# Side-chain replacements in a nanobody directed at an LGFP repeat protein

The target was an LGFP repeat-containing protein from Mycobacteriaceae, possibly a single domain of it. The site combined a helix, strands and neighbouring loops, and the binder was a 120-residue nanobody. All structures and binding outcomes below came from computation, and none was measured.

Target sequence: MAPSSTGAAPTSTQIAGKNGTEYTVEGPILAKWETLNDEQKKDLGAPYDNQKNTLDNSGVYQQYDGGVLIYRNGGPVYLVWGKIRDAWNDNQASQGKLGYPTADEMKEPDGSYKSTFEHGTITWKEGDEKATVTAS

Starting nanobody sequence: QVQLQESGGGLVQAGGSLRLSCAASGSTSKIKIMGWYRQAPGKEREFVAGISSLGYALYADSVKGRFTISRDNDTVYLQMNSLKPEDTAVYYCAASKDVFDFGLSGADYWGQGTQVTVSS

Here is the predicted structure of the unmutated complex.
Amino acid sequence: MAPSSTGAAPTSTQIAGKNGTEYTVEGPILAKWETLNDEQKKDLGAPYDNQKNTLDNSGVYQQYDGGVLIYRNGGPVYLVWGKIRDAWNDNQASQGKLGYPTADEMKEPDGSYKSTFEHGTITWKEGDEKATVTAS
Amino acid sequence: QVQLQESGGGLVQAGGSLRLSCAASGSTSKIKIMGWYRQAPGKEREFVAGISSLGYALYADSVKGRFTISRDNDTVYLQMNSLKPEDTAVYYCAASKDVFDFGLSGADYWGQGTQVTVSS
């Protein structure tokens, strides 16, 4: 497979939000977004802002209709979405007691969903109104 | 389903102080960031300050050191000291469900505004 010229390979792209405004998706967040399959991209939806640094500058995030792509500086980008995102947000997200995600959401053998964070986990079983937070 | 109600606006002399309040009511459990924008006649709406439920705050450079935002549950306050004529504007309470949106650029809820007029 022949490489394209260096100046032709994009490191960013524009994706229109629901309001018609185009937002830049770039860098590590673009690389992660490109790993998502079509169903995941559909569930994530469109971005509604450009990427931003967290208030303390410890990480970078970009908000989407259905979730967030976020990383701690120097680390991998992870996706947080659904009921687990709701519970994480209720605990002030990366700025709260749980910290940043350390993996993408996984389906557990019992059919529940689990996300791991720097200082805990969040689990959600389909049908439950709220996810369960376990801080460590 | 969320209502924001501002109070505390008025007329004040330059160098004076005012304290704005904004109470949120309704389905407020989803509100993550509350704060203030302002709009002077003929100008675009401008971010003033935002605050999380944990008390982390972001300020516009133009108000840093003069304004203090604070929050008690679903009520946000803006203490405005050392007021200048250029602070004259309608001040709007805003709230976002986005835990990261300290600038309130994606605010989901807005108040009707309260007039602040600073006379020279």

Residues were numbered sequentially along each chain, without an antibody numbering scheme. Every replacement was made in the nanobody.

In the starting model, CDR1 met the target's helix at Asn89 and Asp90, while CDR2 touched the target's loop residues Leu55 and Gln92. CDR3 reached across the site, contacting the target's Tyr48, Lys52, Tyr61, Gln63 and Ala93, among others.

## Leu54→Phe + Phe100→Ser

Leu54 in CDR2 rested on the target's Gln92. Phe100 in CDR3 packed against the target's Tyr61, Ile70 and Ala93, with a backbone hydrogen bond to Tyr61.

The pair was predicted to compromise affinity severely, and the starting design was kept. No reliable pose emerged. A small, polar serine probably left the hydrophobic surface uncovered, although Phe54 may also have contributed.

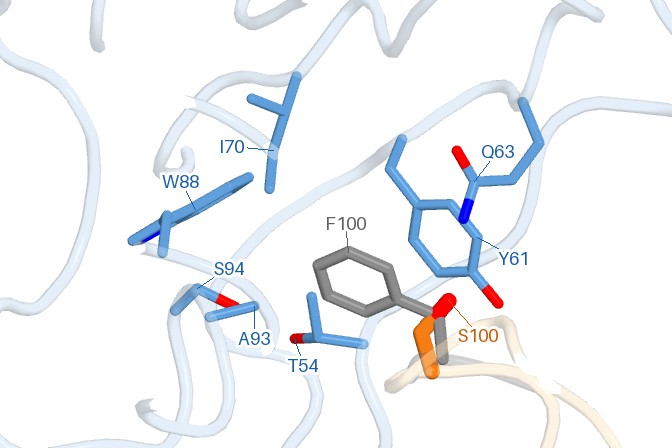
Phe100→Ser laid onto the earlier pose near target Tyr61, Ile70 and Ala93, with the old side chain gray, the new one orange and target residues blue. Each close-up shows one of several predicted models, with close polar atoms joined by dashes; some don't hold up in repeat predictions, and the text doesn't count them.

## Gly103→Glu + Gly106→Arg

Neither of these CDR3 glycines had a steady contact with the target.

Next to the starting design, this variant was predicted to bind far better, and it became the best design so far. Glu103 formed a salt bridge with the target's Lys52, while Arg106 lay against the target's Tyr48 and paired with its Asp65. Elsewhere, the binder's Lys30 took over the salt bridge to target Asp90 from Lys32, its Tyr56 packed on target Gln95, and its Lys97 gained a backbone hydrogen bond to target Asn89. Complementary charges probably helped, and losing the glycines may have stiffened the loop, but neither replacement was tested alone.

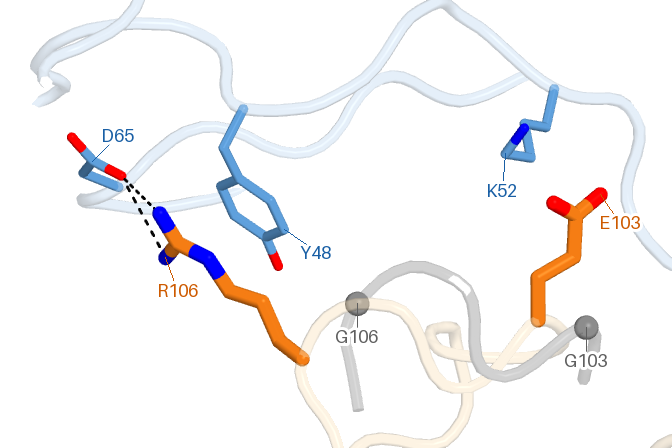
Gly103→Glu and Gly106→Arg with target Tyr48, Lys52 and Asp65.

## Glu103→Asp + Arg106→Glu

Glu103 paired with the target's Lys52, and Arg106 engaged its Tyr48 and Asp65.

The computed consequence was greatly weakened binding, and both replacements were dropped. The model gave no dependable pose. Glu106 would have faced the like charge of Asp65, and the shorter Asp103 may have reached Lys52 less easily.

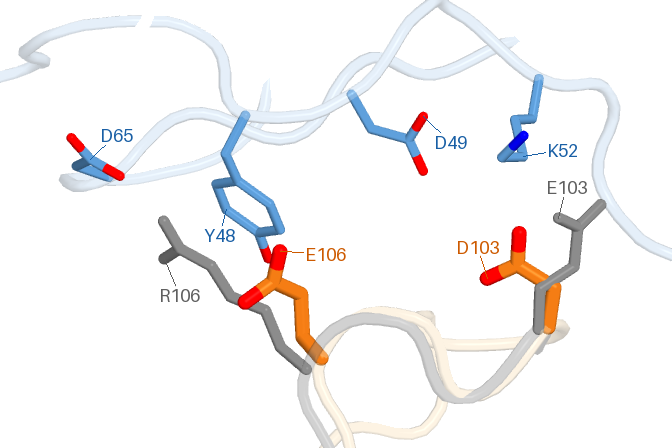
Glu103→Asp and Arg106→Glu laid onto the earlier pose beside target Tyr48, Lys52 and Asp65.

## Leu58→Trp + Phe100→Val

Leu58 in CDR2 touched the target's Leu55. Phe100 by now sat among the target's Tyr61, Gln63, Ile70, Trp88 and Ala93.

Our calculations indicated that the pair strongly disfavored complex formation, so it was set aside. The binder could not be placed with confidence. Valine, though hydrophobic, may have been too short to fill the pocket, or tryptophan too bulky beside Leu55.

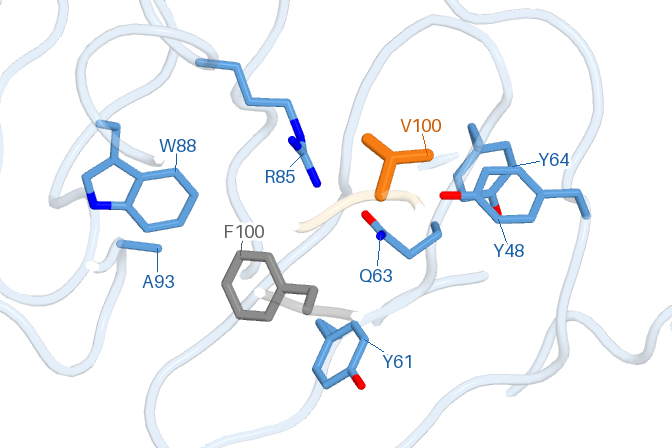
Phe100→Val laid onto the earlier pose near target Tyr61, Trp88 and Ala93.

## Asp98→Glu

Asp98 in CDR3 formed a hydrogen bond with the target's Gln63 and a salt bridge with its Arg85.

Versus the best design so far, the variant was expected to bind far worse, and Asp98 stayed. Glu98 only grazed Gln63 and lacked the salt bridge, while the binder's Tyr56 lost its packing on target Gln95. Since the charge was unchanged, the extra methylene probably put the carboxylate out of position to serve both partners.

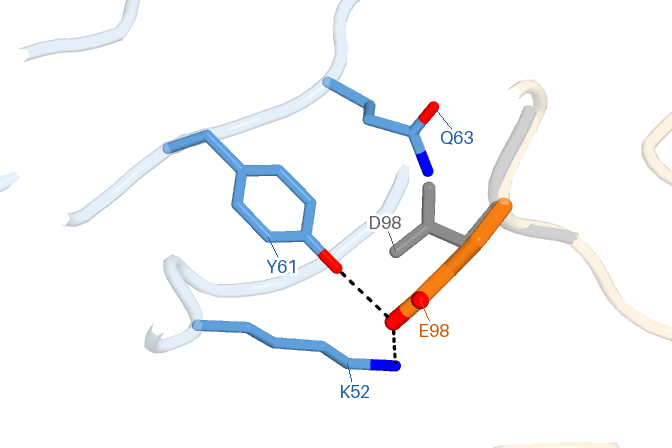
Asp98→Glu near target Lys52, Tyr61 and Gln63, with the old binder laid onto the new pose.

## Asp98→Ala

This replacement removed the carboxylate that linked the target's Gln63 and Arg85.

It was predicted to compromise affinity heavily and was not kept. No trustworthy pose was found. Alanine could supply neither side-chain interaction, which suggested that Asp98 helped anchor CDR3.

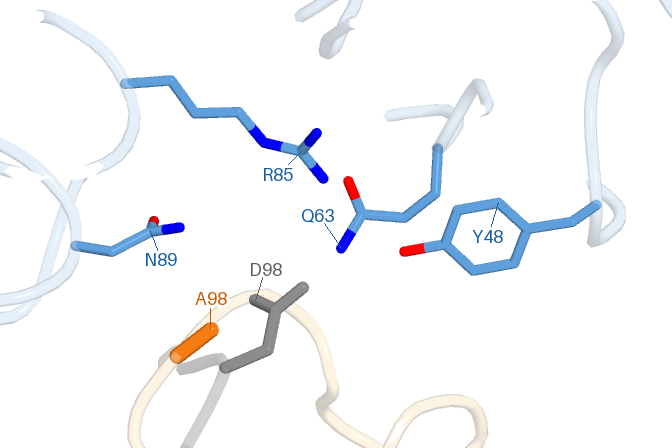
Asp98→Ala with target Tyr48, Gln63, Arg85 and Asn89.

## Phe100→Gln

The ring of Phe100 occupied the largely hydrophobic pocket around the target's Tyr61, Ile70 and Trp88.

Next to the best design so far, the glutamine variant bound far worse in the model and was discarded. Its pose was uncertain. Glutamine had reasonable length, so the likely difficulty was burying a polar amide among nonpolar groups.

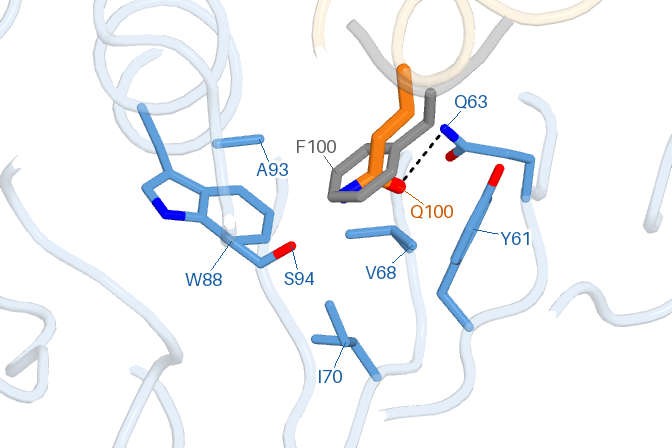
Phe100→Gln with target Tyr61, Val68, Ile70, Trp88 and Ala93.

## Leu58→Asn + Asp98→Glu

Leu58 lay on the target's Leu55, and Asp98 bridged its Gln63 and Arg85.

The predicted consequence was much weaker binding, and neither replacement was carried forward. Asn58 hardly met Leu55. Glu98 reached Arg85 this time but made no hydrogen bond to Gln63, again suggesting that glutamate could not satisfy both. Because Asp98→Glu had been so costly alone, little could be concluded about Asn58.

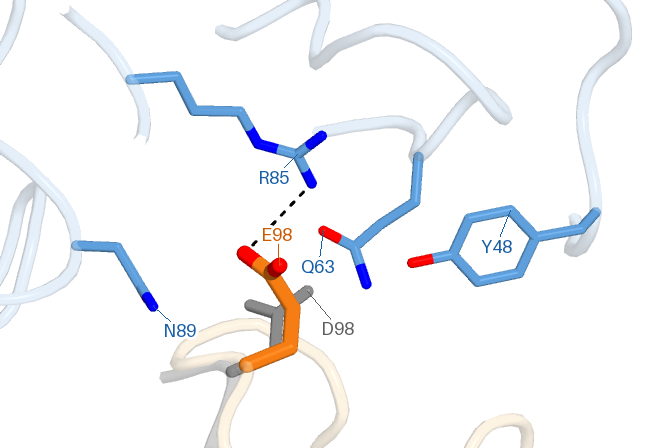
Asp98→Glu with target Tyr48, Gln63, Arg85 and Asn89.

## Tyr56→Ile + Glu103→Tyr

Tyr56 in CDR2 covered the target's Leu55, Asp56 and Gln95, while Glu103 paired with its Lys52.

Our calculations indicated that the pair disfavored complex formation, and both original residues stayed. Ile56 retained contact only with Leu55, and Tyr103 leaned on Lys52 without a charge to offer. The narrower packing, the missing salt bridge or both could have been responsible.

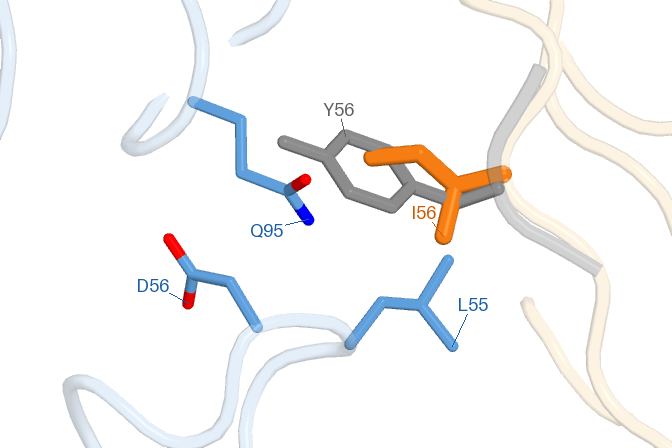
Tyr56→Ile with target Leu55, Asp56 and Gln95.

## Val99→Lys + Asp101→Ser

Val99 in CDR3 nestled against the target's Asn89, Gln92 and Ala93, with a backbone hydrogen bond to Asn89. Asp101 merely brushed the target's Gln63.

Versus the best design so far, this variant was predicted to bind far worse and was dropped. It had no well-defined pose. A long, charged lysine plausibly fitted poorly in valine's compact space, though Asp101 might have helped shape the loop.

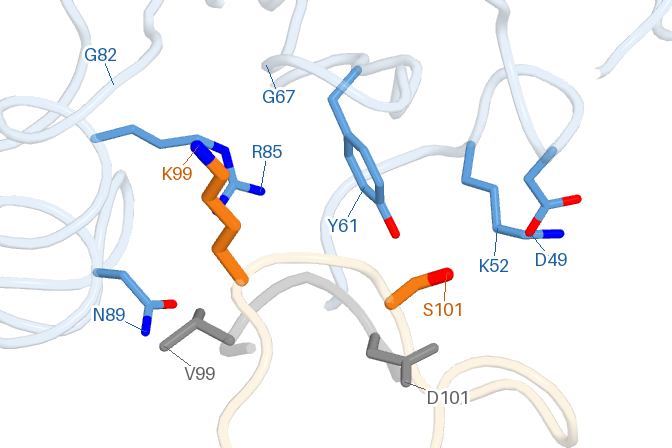
Val99→Lys and Asp101→Ser laid onto the earlier pose near target Lys52, Tyr61, Arg85 and Asn89.

## Lys30→Arg + Leu54→Tyr

Lys30 in CDR1 paired with the target's Asp90, close to the like charge of its Lys130. Leu54 packed on the target's Gln92 and Gln95.

The replacements sharply compromised predicted affinity and were not kept. The nanobody adopted a different pose. Arg30 now met the target's Tyr48 and Asp65, near its Lys18, while Tyr54 hydrogen-bonded to the target's Asp86 and packed there and on Asp90. The larger side chains may have suited the original orientation poorly, but the contacts did not reveal which drove the shift.

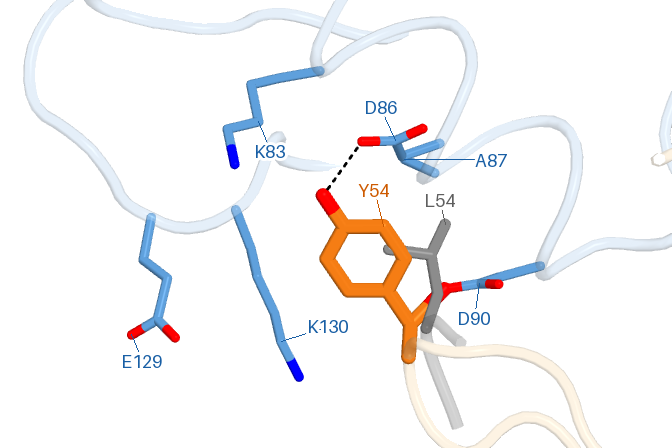
Leu54→Tyr near target Lys83, Asp86 and Asp90, with the old binder laid onto the new pose.

## Asp98→Glu + Ser105→Tyr

Asp98 held the target's Gln63 and Arg85, whereas Ser105 in CDR3 scarcely touched its Asp49.

Next to the best design so far, the variant was computed to bind far worse, and it was set aside. No convincing pose was obtained. Glu98 could have accounted for the loss by itself, leaving the effect of Tyr105 unresolved.

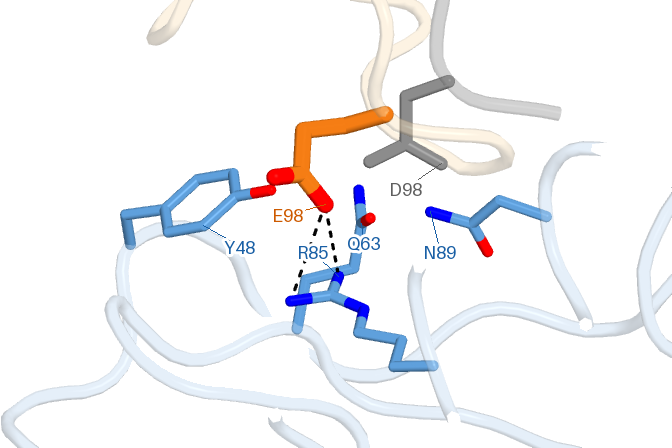
Asp98→Glu with target Tyr48, Gln63, Arg85 and Asn89.

## Asp98→Tyr + Arg106→Trp

Asp98 and Arg106 formed salt bridges with the target's Arg85 and Asp65, respectively, and also contacted its Gln63 and Tyr48.

The modelled consequence was greatly weakened binding, so both charged residues stayed. Tyr98 packed on the target's Arg85 and Asn89 and hydrogen-bonded to its Asp86, while Trp106 lay on Tyr48. Other contacts shifted: the binder's Lys32 replaced Lys30 at target Asp90, and its Leu58 came off target Leu55. Aromatic packing apparently could not make up for the lost charge pairs.

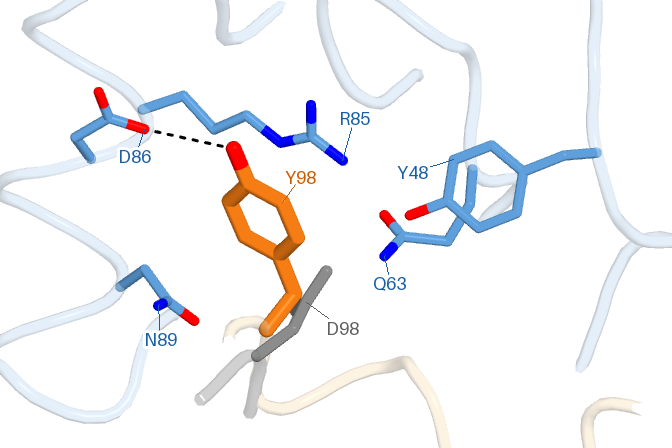
Asp98→Tyr with target Gln63, Arg85, Asp86 and Asn89.

## Ala57→Thr

Ala57 in CDR2 made no lasting contact with the target.

Our calculations indicated that threonine favored complex formation, and this variant became the best design so far. Thr57 only skimmed the target's Leu55, and the binder's Leu58 lost its packing there, so the contacts did not explain the gain. The β-branched side chain may have steadied CDR2.

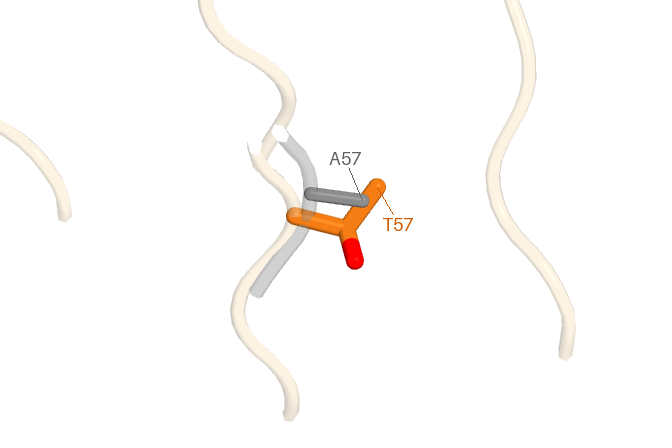
Ala57→Thr, with no target residue near enough to be drawn.

## Ser105→Lys + Arg106→Tyr

Ser105 lightly touched the target's Tyr48 and Asp49. Arg106 packed on Tyr48 and paired with the target's Asp65.

Versus the best design so far, the pair was predicted to bind worse and was dropped. Lys105 formed a salt bridge with Asp49 but came close to the target's positive Lys52. Tyr106 packed on Tyr48 and hydrogen-bonded to its backbone, while the binder's Leu54 and Leu58 regained contact with target Gln95 and Leu55, respectively. Repulsion and the loss of the Asp65 pairing probably outweighed these additions.

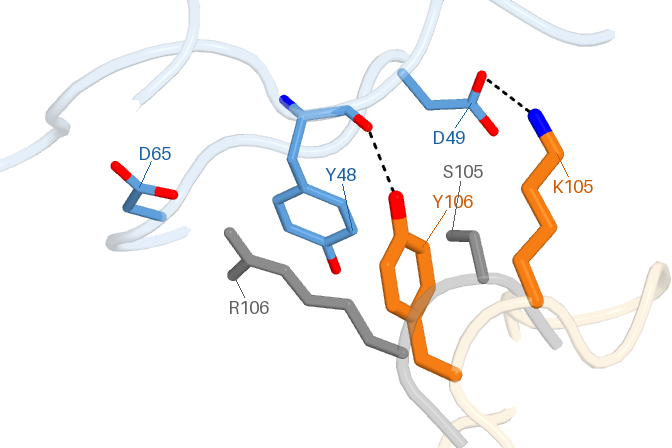
Ser105→Lys and Arg106→Tyr with target Tyr48, Asp49 and Asp65.

## Phe102→Leu

Phe102 in CDR3 rested against the target's Leu55.

The replacement was predicted to leave affinity about the same, and Phe102 was retained. Leu102 packed on Leu55 too, suggesting that this contact did not require an aromatic ring.

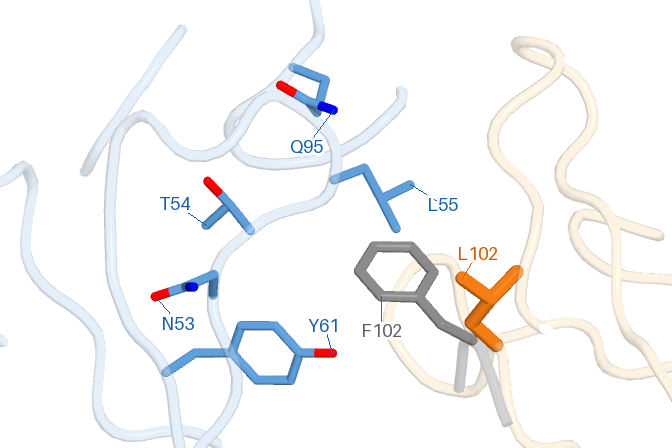
Phe102→Leu with target Leu55, Tyr61 and Gln95.

## Phe102→Leu + Arg106→Glu

Phe102 contacted the target's Leu55, and Arg106 its Tyr48 and Asp65.

Next to the best design so far, this variant was expected to bind far worse and was discarded. Leu102 still touched Leu55 and Glu106 still touched Tyr48, but the salt bridge vanished and the binder's Phe100 lost contact with target Gln63. Since Phe102→Leu alone had been neutral, the charge reversal beside Asp65 was the likely cause.

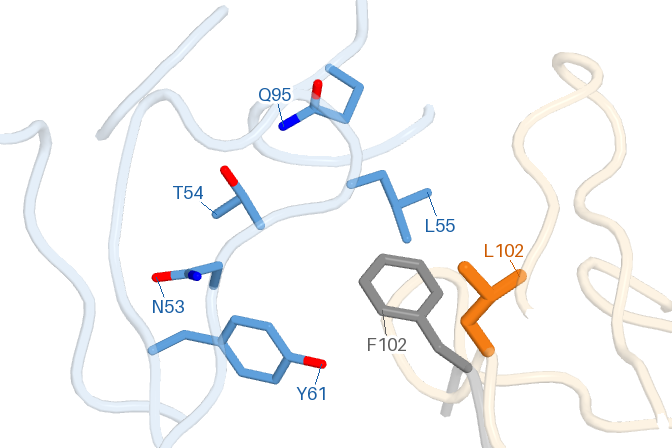
Phe102→Leu with target Asn53, Thr54, Leu55 and Tyr61.

## Phe100→Leu + Ser105→Ile

Phe100 filled the pocket formed by the target's Tyr61, Gln63, Ile70, Trp88 and Ala93. Ser105 sat at the fringe of the target's Tyr48 and Asp49.

The predicted consequence was strengthened binding, and both replacements were adopted. Leu100 kept the backbone hydrogen bond to Tyr61 and packed on Tyr61, Trp88 and Ala93, touching the target's Val68 in place of Gln63 and Ile70. Ile105 packed against Asp49. Leucine apparently combined the reach that valine lacked with the nonpolar character missing from serine and glutamine, although the gain could not be assigned to either replacement alone.

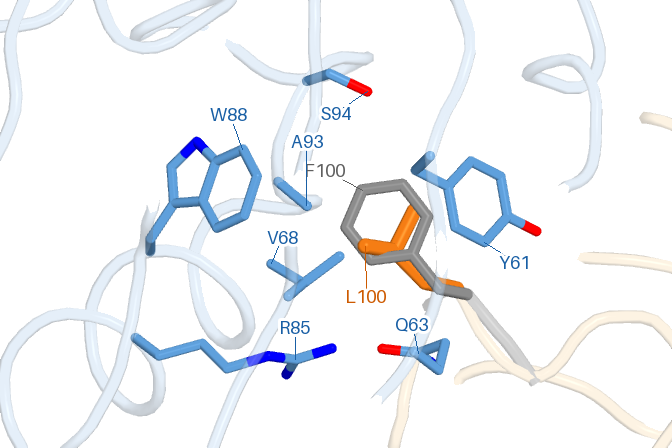
Phe100→Leu with target Tyr61, Val68, Trp88 and Ala93.

## The resulting design

The best design overall carried Ala57→Thr + Phe100→Leu + Gly103→Glu + Ser105→Ile + Gly106→Arg. It was predicted to bind far better than the starting nanobody, with a confidently modelled interface.

Final nanobody sequence: QVQLQESGGGLVQAGGSLRLSCAASGSTSKIKIMGWYRQAPGKEREFVAGISSLGYTLYADSVKGRFTISRDNDTVYLQMNSLKPEDTAVYYCAASKDVLDFELIRADYWGQGTQVTVSS

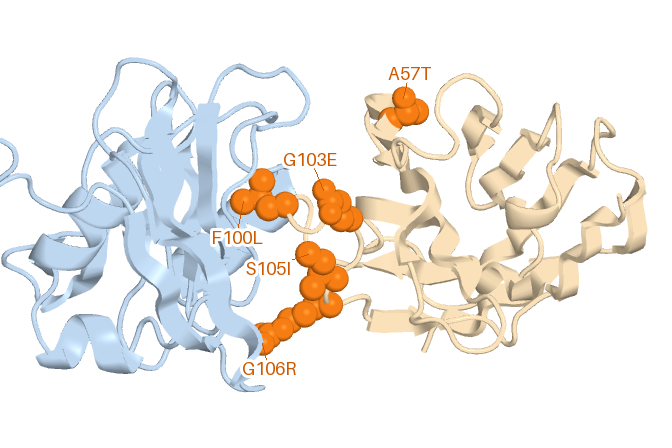
The whole final complex, with the target pale blue, the binder pale orange and side chains that differ from the start as orange spheres.

## What the predictions favored at this site

CDR3 carried most of the interface. The predictions favored aspartate at binder position 98, between the target's Gln63 and Arg85, and a sizeable hydrophobic residue, leucine or phenylalanine, at 100 against the target's Tyr61 and Trp88. They also favored Glu103 opposite target Lys52 and Arg106 opposite target Tyr48 and Asp65. Compact Val99 fitted against target Asn89 and Ala93, position 102 accepted phenylalanine or leucine, and Ile105 accompanied a predicted gain.

Outside CDR3, the favored design kept Lys30 paired with target Asp90, Leu54 on target Gln92 and Tyr56 across target Leu55, Asp56 and Gln95. Threonine was preferred to alanine at 57, for reasons that remained unclear.

The predictions argued against lengthening or removing the acid at 98, placing a polar side chain at 100, or putting a negative charge at 106. On the weaker evidence of paired replacements, they also discouraged valine at 100, lysine at 99 or 105, aromatic residues at 54, and trading salt bridges for aromatic packing.